Researcher: How does a small protein grip a surface where hydrophobic side chains lie among charged ones, beside backbone groups that could just as well hydrogen-bond to water? That is the problem at this site on GTP-dependent dephospho-CoA kinase from Halobacteria.

The target is: MAELPLRLPSSLRQEFKSPFGPVYTDVNEFLIDADQPIIAVGDIVTYHLRMVDYTSAVAIIDGQTKRETVDKTISTVLSEHNQRIDIENPPGMISAALLEALHTAVSRSEPVTIVVEGEEDLATLPAVLISQLGGTVVYGQPGQGMVRIPVTAETKIKMERLLNRMDGDATAVFDRLAVDRNIDEE

The starting minibinder is: HRKLRVKKVGLRQRDPQGRSVFIVAARVYDEAGRIAFEEIVDVVPPSQMEAAMRRAEAIGREAKRRLQ

Modelled complex:
């Protein structure tokens, strides 16, 4: 019996309609405020960073953000890295493969791109949990811009809270991220 | 009149130097599983985890008393 994936329930979708942090429309203003290491989630935010010669420590992309796919410019920019991890992550889910890839990528000293078959957007949650305190996670909010999530105790606790509300065994996520002990009091 | 539950949360994390730390928080949940109170108590090295969890329990119990 598989202990993963976690699945996003419809009751939790409201939490994702509001950005998890400040929103930027100017990548240079984002970079002024963002502390390293940076994990970028999504093709478009990764592309915008690369266009100003910034390579995040980790990028999580699927190459399928646009239906016409393989926008030559975006695809070319996103293929510029040397380290690549390919995984499957079904839509609306957080898979074991995604968590293992994140764990591996954050331990590397060179930039890593995780290429996802499926959807990568829920990776934002475990990315905040696995990144070191003081770092940044950035993702795209459709129609609004780049969202900066400072990796703090507060944002990590928020993401832990959200993961526990997903369908499935959230304990498997924390185990794969080498995180936490919860001691329940009744 | 609802029954509130105190929980302590410990998250193993890395500080900016890559060293292991624990984020410790106190929470109080209602019967529907919603958080009625949450306070981050401390970010501590592993050697201080037990003390931080005891502080979180105390903070959570006090919050529970206040909310009832």
């Amino acid at each position: 019996m598989a202990e993963l994936p976690l699945r996003l329930p419809s009751s939790l979708r409201q939490e994702f309609k509001s950005p998890f942090g400040p929103v930027y429309t100017d990548v240079n203003e984002f970079l002024i405020d963002a502390d390293q290491p940076i994990i970028a989630v999504g093709d478009i935010v990764t592309y915008h960073l690369r266009m100003v010669d910034y390579t995040s420590a980790v990028a999580i992309i699927d190459g399928q953000t646009k239906r016409e796919t393989v926008d030559k410019t975006i695809s070319t920019v996103l293929s510029e890295h040397n380290q690549r991890i390919d995984i499957e992550n079904p839509p609306g889910m957080i898979s074991a493969a995604l968590l293992e890839a994140l764990h591996t990528a954050v331990s590397r000293s060179e930039p890593v791109t995780i290429v996802v078959e499926g959807e990568e957007d829920l990776a934002t949650l475990p990315a905040v949990l696995i990144s070191q305190l003081g770092g940044t996670v950035v993702y795209g909010q459709p129609g609004q811009g780049m969202v900066r999530i400072p990796v703090t105790a507060e944002t990590k606790i928020k993401m832990e809270r959200l993961l526990n509300r997903m369908d499935g065994d959230a304990t498997a996520v924390f185990d794969r991220l080498a995180v936490d002990r919860n001691i329940d009091e009744e | 009149h609802r029954k509130l539950r105190v929980k302590k949360v410990g998250l193993r994390q890395r500080d900016p130097q890559g060293r292991s730390v624990f984020i410790v928080a106190a929470r109080v949940y209602d019967e529907a599983g919603r958080i009625a109170f949450e306070e981050i108590v401390d970010v501590v090295p592993p050697s201080q985890m037990e003390a931080a969890m005891r502080r979180a329990e105390a903070i959570g119990r006090e919050a529970k008393r206040r909310l009832q």

Modeller: The structures and outcomes here come from a prediction model, so real binding may differ. Each variant is made from the best design so far and compared with it.

Researcher: What does R12V do? Arg12, on the binder's first strand, rests against target Asp180.

Modeller: The modelled interaction gets much weaker. Val12 keeps that contact and adds a backbone hydrogen bond to Asp180, but binder Arg14 and Pro16 lose their contacts with target Gln132. Those losses may outweigh the new bond.

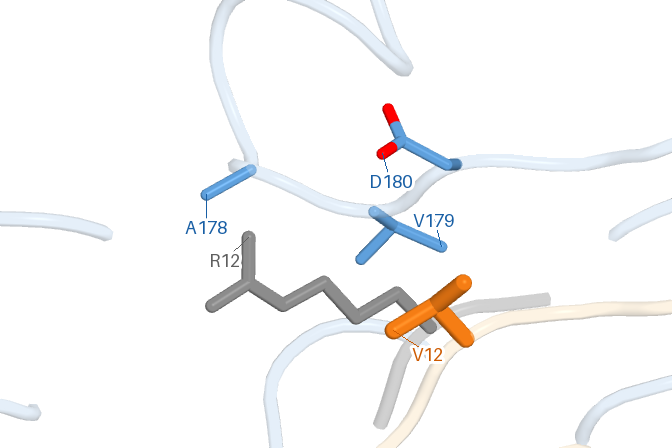
R12V near target Ala178, Val179 and Asp180, with the old side chain gray, the new one orange and target residues blue. Here and below, any dashes link polar atoms that lie close in one sampled model; the description keeps to bonds found in a majority of the models.

Researcher: What about K8D with L11N, on the same strand? Lys8 grazes target Asn182 and Ile183, while Leu11 nestles against target Ile157, Glu160 and Val179.

Modeller: This is a far poorer predicted binder, with no reliable placement on the target. A polar amide probably suits leucine's largely hydrophobic surroundings badly, though the charge reversal at position 8 could contribute.

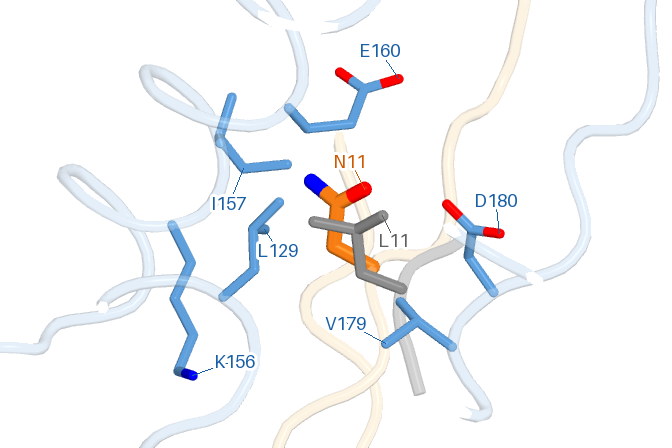
L11N laid onto the earlier pose, near target Ile157, Glu160 and Val179.

Researcher: And L11K alone, replacing that same leucine?

Modeller: It is far inferior by the score, and again the complex is uncertain. Target Glu160 offers an opposite charge, but that apparently cannot pay for putting lysine among hydrophobic side chains.

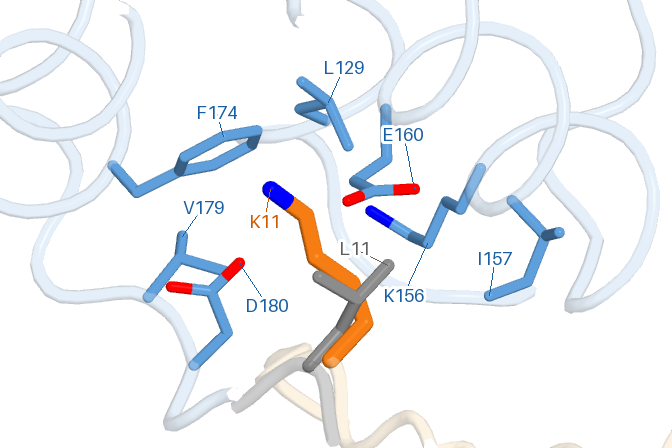
L11K laid onto the earlier pose, near target Ile157, Glu160, Phe174 and Val179.

Researcher: Binder Arg14 leans on target Gln132 and shares a backbone hydrogen bond with target Leu133. How does R14W fare?

Modeller: Predicted binding is much weaker. The bond to Leu133 survives, but the packing on Gln132 goes, as does binder Pro16's hydrogen bond to it. A rigid indole may fit this target loop less well than flexible arginine.

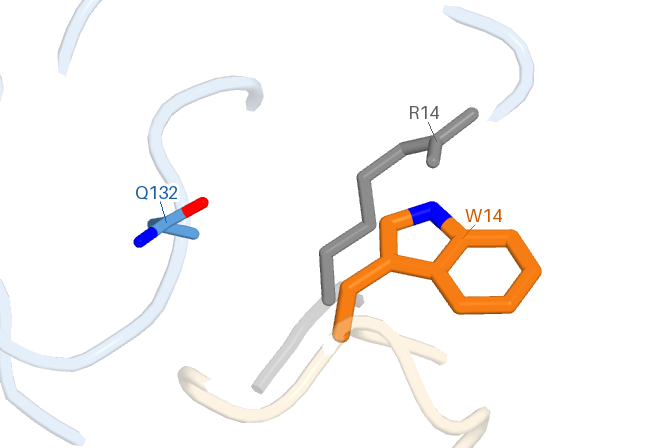
R14W beside target Gln132.

Researcher: D15E lengthens a residue at the end of the first strand that only brushes target Gln132 and Leu133. What follows?

Modeller: The variant is far inferior by the score. Glu15 makes no lasting contact, and binder Arg14 loses both Gln132 and Leu133. Binder Gln13 switches its hydrogen bond from target Leu129 to Ser131, while binder Leu11 and Arg12 pick up target Lys156 and Ala178, respectively. Asp15 may help position the strand for its neighbours.

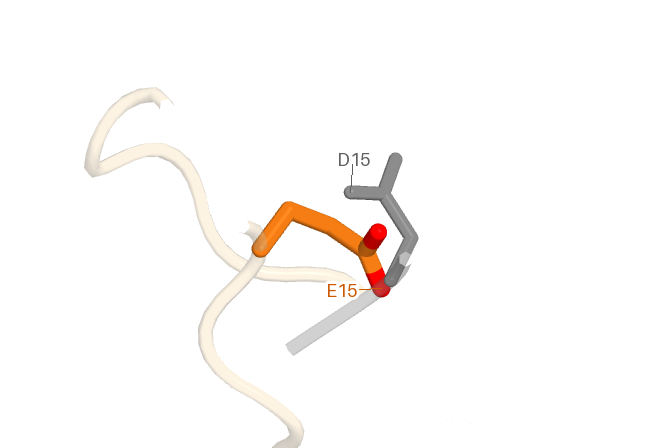
D15E with the old binder laid onto the new pose and no target residue close enough to draw.

Researcher: Met53, in the binder's helix, has no persistent contact with the target. What does M53L change?

Modeller: The modelled interaction stays about the same. Leucine finds no steady partner either, which may explain the indifference, and the mutation is not kept.

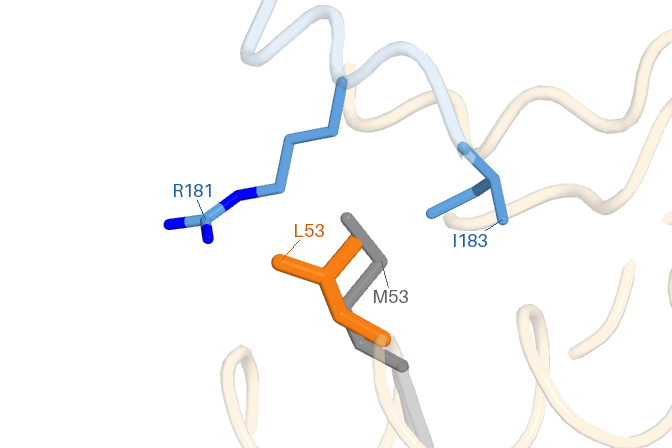
M53L near target Arg181 and Ile183.

Researcher: And V9G? Val9, on the first strand, lightly touches target Ile157, Glu160 and Asn182.

Modeller: That gives a much poorer predicted binder. Gly9 holds no steady contact. Glycine removes hydrophobic surface and frees the backbone, so it probably makes the strand less stable.

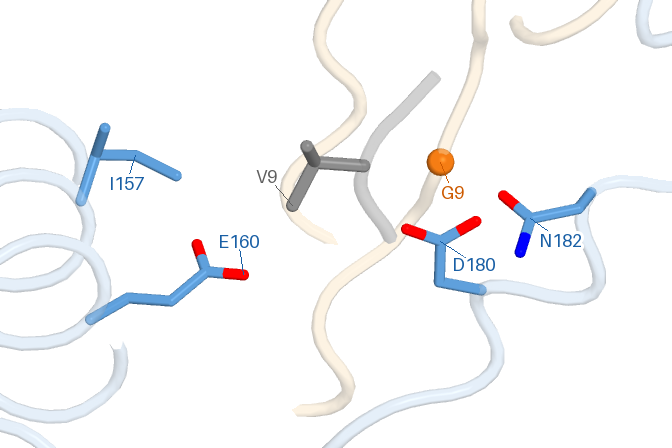
V9G near target Ile157, Glu160 and Asn182.

Researcher: What if the unengaged Met53 becomes polar, with M53Q?

Modeller: By the score it is roughly level, so methionine stays. Gln53 just reaches target Asn182 and Asp184, apparently too lightly to matter.

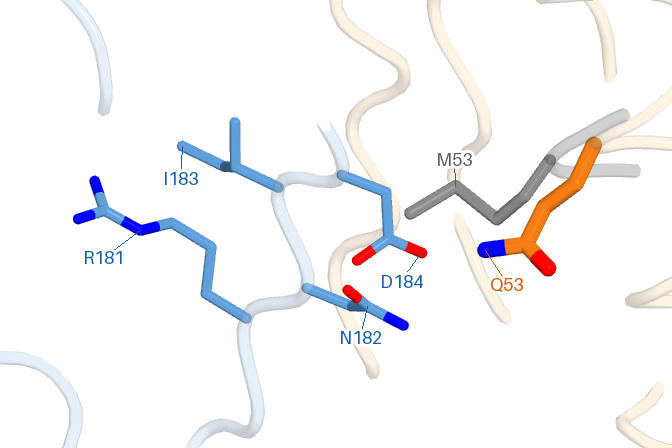
M53Q near target Arg181, Asn182, Ile183 and Asp184.

Researcher: How about K7R with R12S? On the first strand, Lys7 skims target Asp184, and Arg12 lies against target Asp180.

Modeller: The modelled interaction gets weaker. Arg7 packs against target Ile183 and Glu185, forming a salt bridge with the latter, and Ser12 adds a backbone bond to Asp180. However, binder Arg14 and Pro16 lose target Gln132. That echoes R12V and points toward position 12, though the two mutations are not separated here.

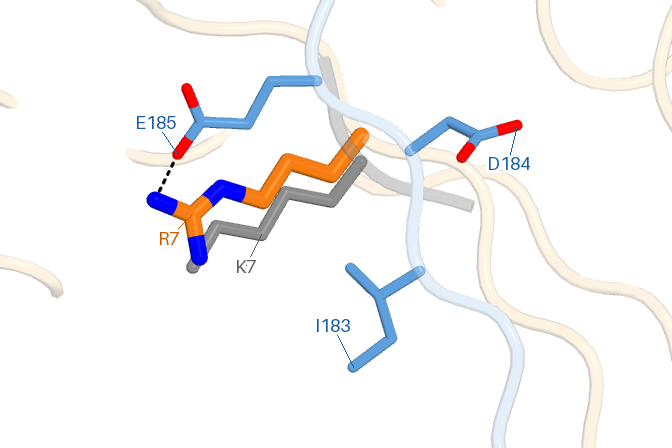
K7R beside target Ile183, Asp184 and Glu185.

Researcher: R12Y puts an aromatic ring at that contact with target Asp180. What is predicted?

Modeller: A far poorer predicted binder. Tyr12 also keeps the packing and gains the backbone bond, while binder Arg14 again comes off target Gln132. Very different replacements share that loss, suggesting that Arg12 helps seat the neighbouring stretch of strand.

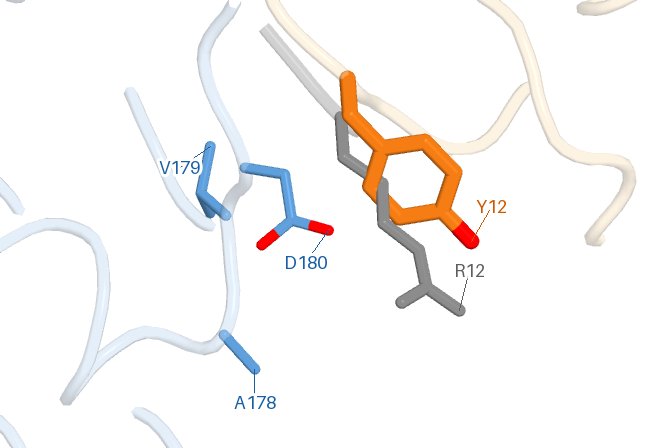
R12Y near target Ala178, Val179 and Asp180.

Researcher: Pro16, in a binder loop, touches target Leu133 and hydrogen-bonds through its backbone to target Gln132. What happens with P16L?

Modeller: It is inferior by the score. Leu16 contacts target Leu133 and Gly134, binder Gln13 and Ile23 also reach Leu133, and binder Asp15 takes over the bond to Gln132. Binder Arg14 loses its packing there. The added contacts don't explain the result, but proline's rigidity may help shape the loop.

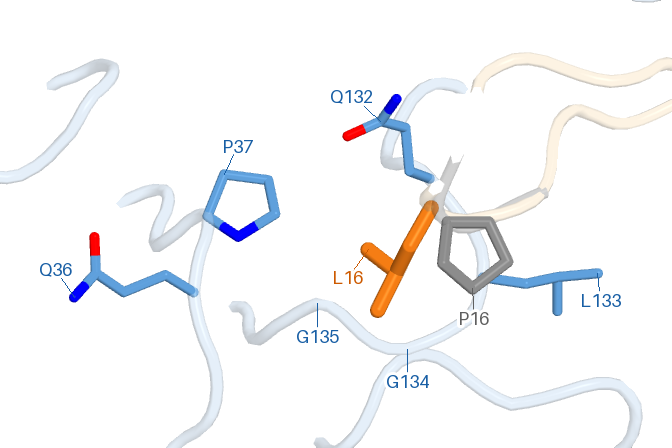
P16L near target Gln132, Leu133 and Gly134.

Researcher: What about V6I with G10A, both on the first strand? Val6 grazes target Glu185, and Gly10 grazes target Asp180, Arg181 and Asn182.

Modeller: The modelled interaction gets stronger, and both mutations are carried forward. Ile6 only brushes target Asp184, Glu185 and Glu186, while Ala10 forms a backbone hydrogen bond with Arg181. Alanine is less flexible than glycine and may steady the pairing of the strands, but neither mutation can be credited alone.

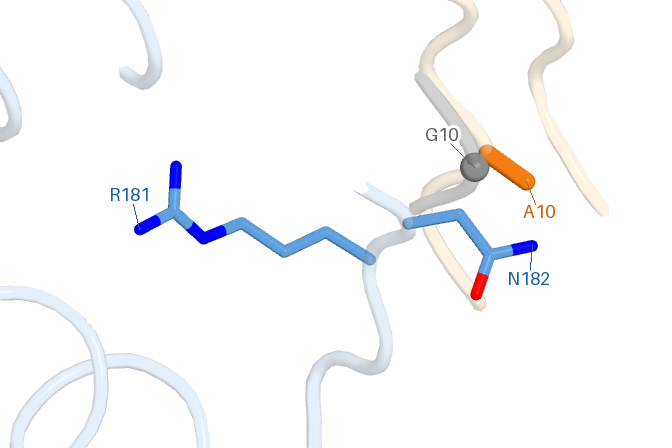
G10A beside target Arg181 and Asn182.

Researcher: On that background, what does V9L do? Val9 has only glancing contact with target Ile157, Glu160 and Asn182.

Modeller: It makes a better predicted binder, which becomes the best design so far. Leu9 settles against target Glu160 and Arg181, and binder Leu11 also gains Arg181. The longer side chain probably reaches the hydrocarbon portions of those charged residues, consistent with the cost of glycine here.

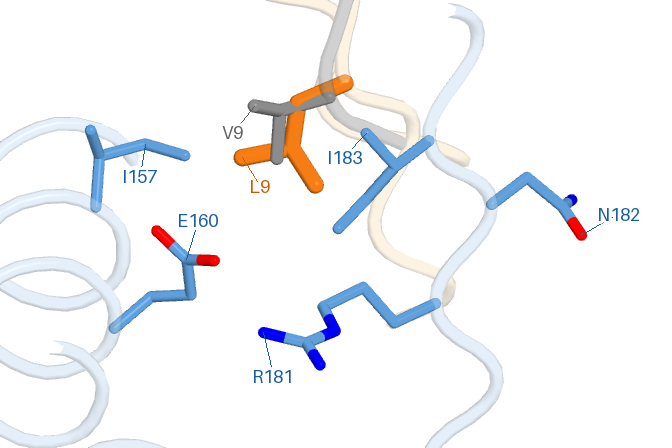
V9L near target Ile157, Glu160 and Arg181.

Researcher: Glu38, on the binder's third strand, forms a salt bridge with target Arg161. How does E38Y compare?

Modeller: It is far inferior by the score, and the binder has no dependable position on the target. Tyrosine cannot supply the negative charge, so the missing salt bridge is a likely cause, though its bulk may also matter.

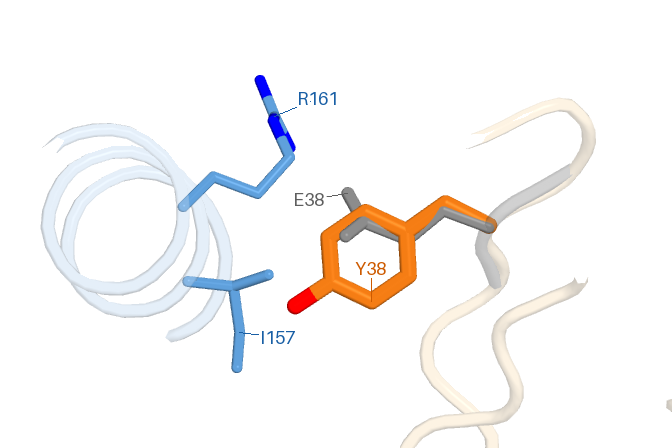
E38Y laid onto the earlier pose, near target Ile157 and Arg161.

Researcher: And K8R with R14E? Lys8 now has packing and a backbone hydrogen bond with target Asp184. Arg14 still rests on target Gln132 and bonds to Leu133.

Modeller: Predicted binding gets weaker. Both backbone bonds remain and Arg8 adds a salt bridge to Asp184, but Glu14 leaves Gln132. Binder Leu9 trades target Glu160 for Ile183, and binder Gln13 gains Leu133. Also lost are contacts the best design so far has acquired: Arg12's salt bridge to target Asp180 and Met53's packing on Asp184. R14W makes position 14 a plausible cause, without proving it.

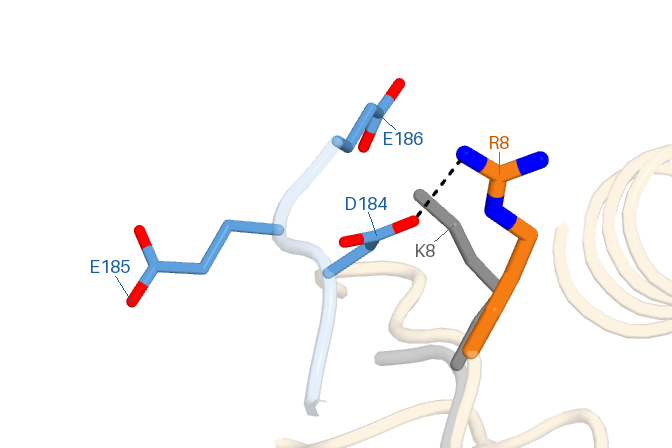
K8R beside target Asp184, Glu185 and Glu186.

Researcher: What of A10N with E38W? Ala10's backbone now pairs with target Asn182, and Glu38 has its salt bridge to target Arg161.

Modeller: This is a much poorer predicted binder, with no trustworthy bound arrangement. As in E38Y, an aromatic ring replaces the acid, which might be enough. Asparagine, a weak strand former, could add to the cost.

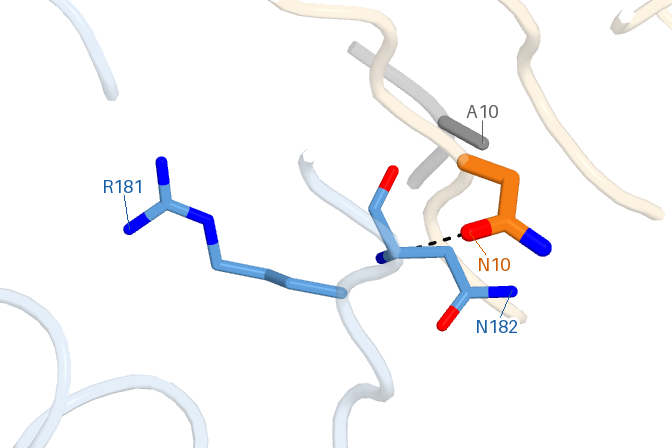
A10N near target Arg181 and Asn182.

Researcher: Binder Arg12 now meets target Asp180 through packing, a backbone hydrogen bond and a salt bridge. What does R12P do?

Modeller: The modelled interaction gets far weaker. Pro12 touches only target Val179, and binder Leu9, Leu11 and Met53 lose target Glu160, Phe174 and Asp184, respectively. Proline lacks both the charge and a backbone NH, so it probably disrupts the strand pairing.

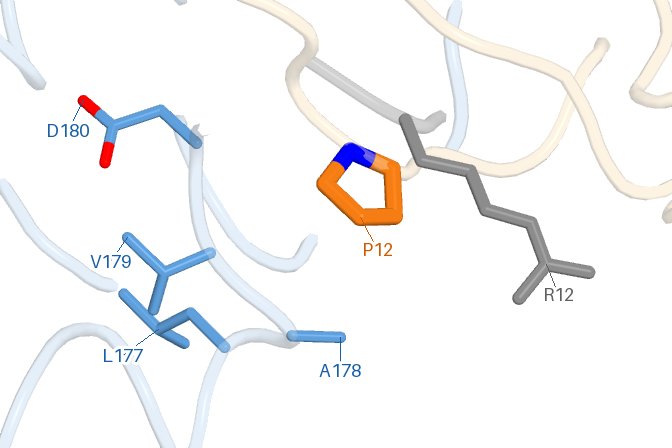
R12P near target Ala178, Val179 and Asp180.

Researcher: Which design comes out best overall?

Modeller: The one carrying V6I, V9L and G10A, which is far superior to the start by the score and has a confidently predicted interface.

Its sequence is: HRKLRIKKLALRQRDPQGRSVFIVAARVYDEAGRIAFEEIVDVVPPSQMEAAMRRAEAIGREAKRRLQ

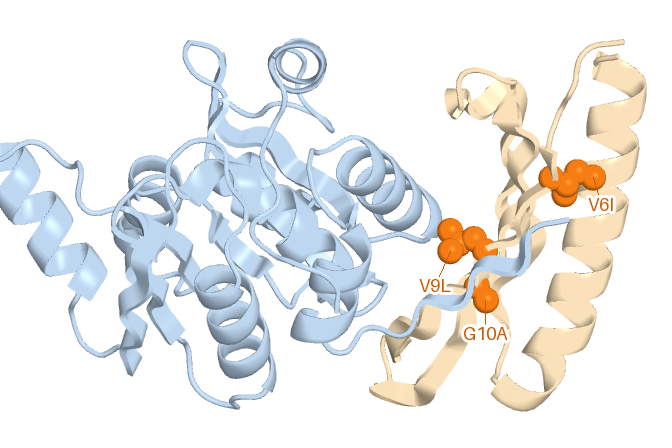
The whole final complex, with the target pale blue, the binder pale orange and the side chains changed by V6I, V9L and G10A as orange spheres.

Researcher: So what does this target want from a binder?

Modeller: The predictions favor a strand that pairs with the target's C-terminal stretch, with backbone bonds from binder Ile6, Lys8, Ala10 and Arg12 to target Glu186, Asp184, Asn182 and Asp180, respectively. They favor leucine at binder positions 9 and 11, the first against target Glu160 and Arg181, the second against target Phe174, Val179 and Arg181.

Arginine is preferred at binder positions 12 and 14, with Asp15 and Pro16 preserved beside the target's Gln132 and Leu133. An acid at binder position 38 suits target Arg161. Binder Gln13's hydrogen bonds, the packing of Ile23, Ile35 and Ile40 on the target helix, and salt bridges from binder Arg5, Arg27 and Arg61 also appear, though no variant tests them. Binder position 53 tolerates leucine or glutamine, at least in the starting design.

In the binder, the predictions argue against glycine at 9, polar or charged residues at 11, proline at 12 and aromatic rings at 14 or 38. They also warn against gaining a local contact at the expense of the hold on target Gln132.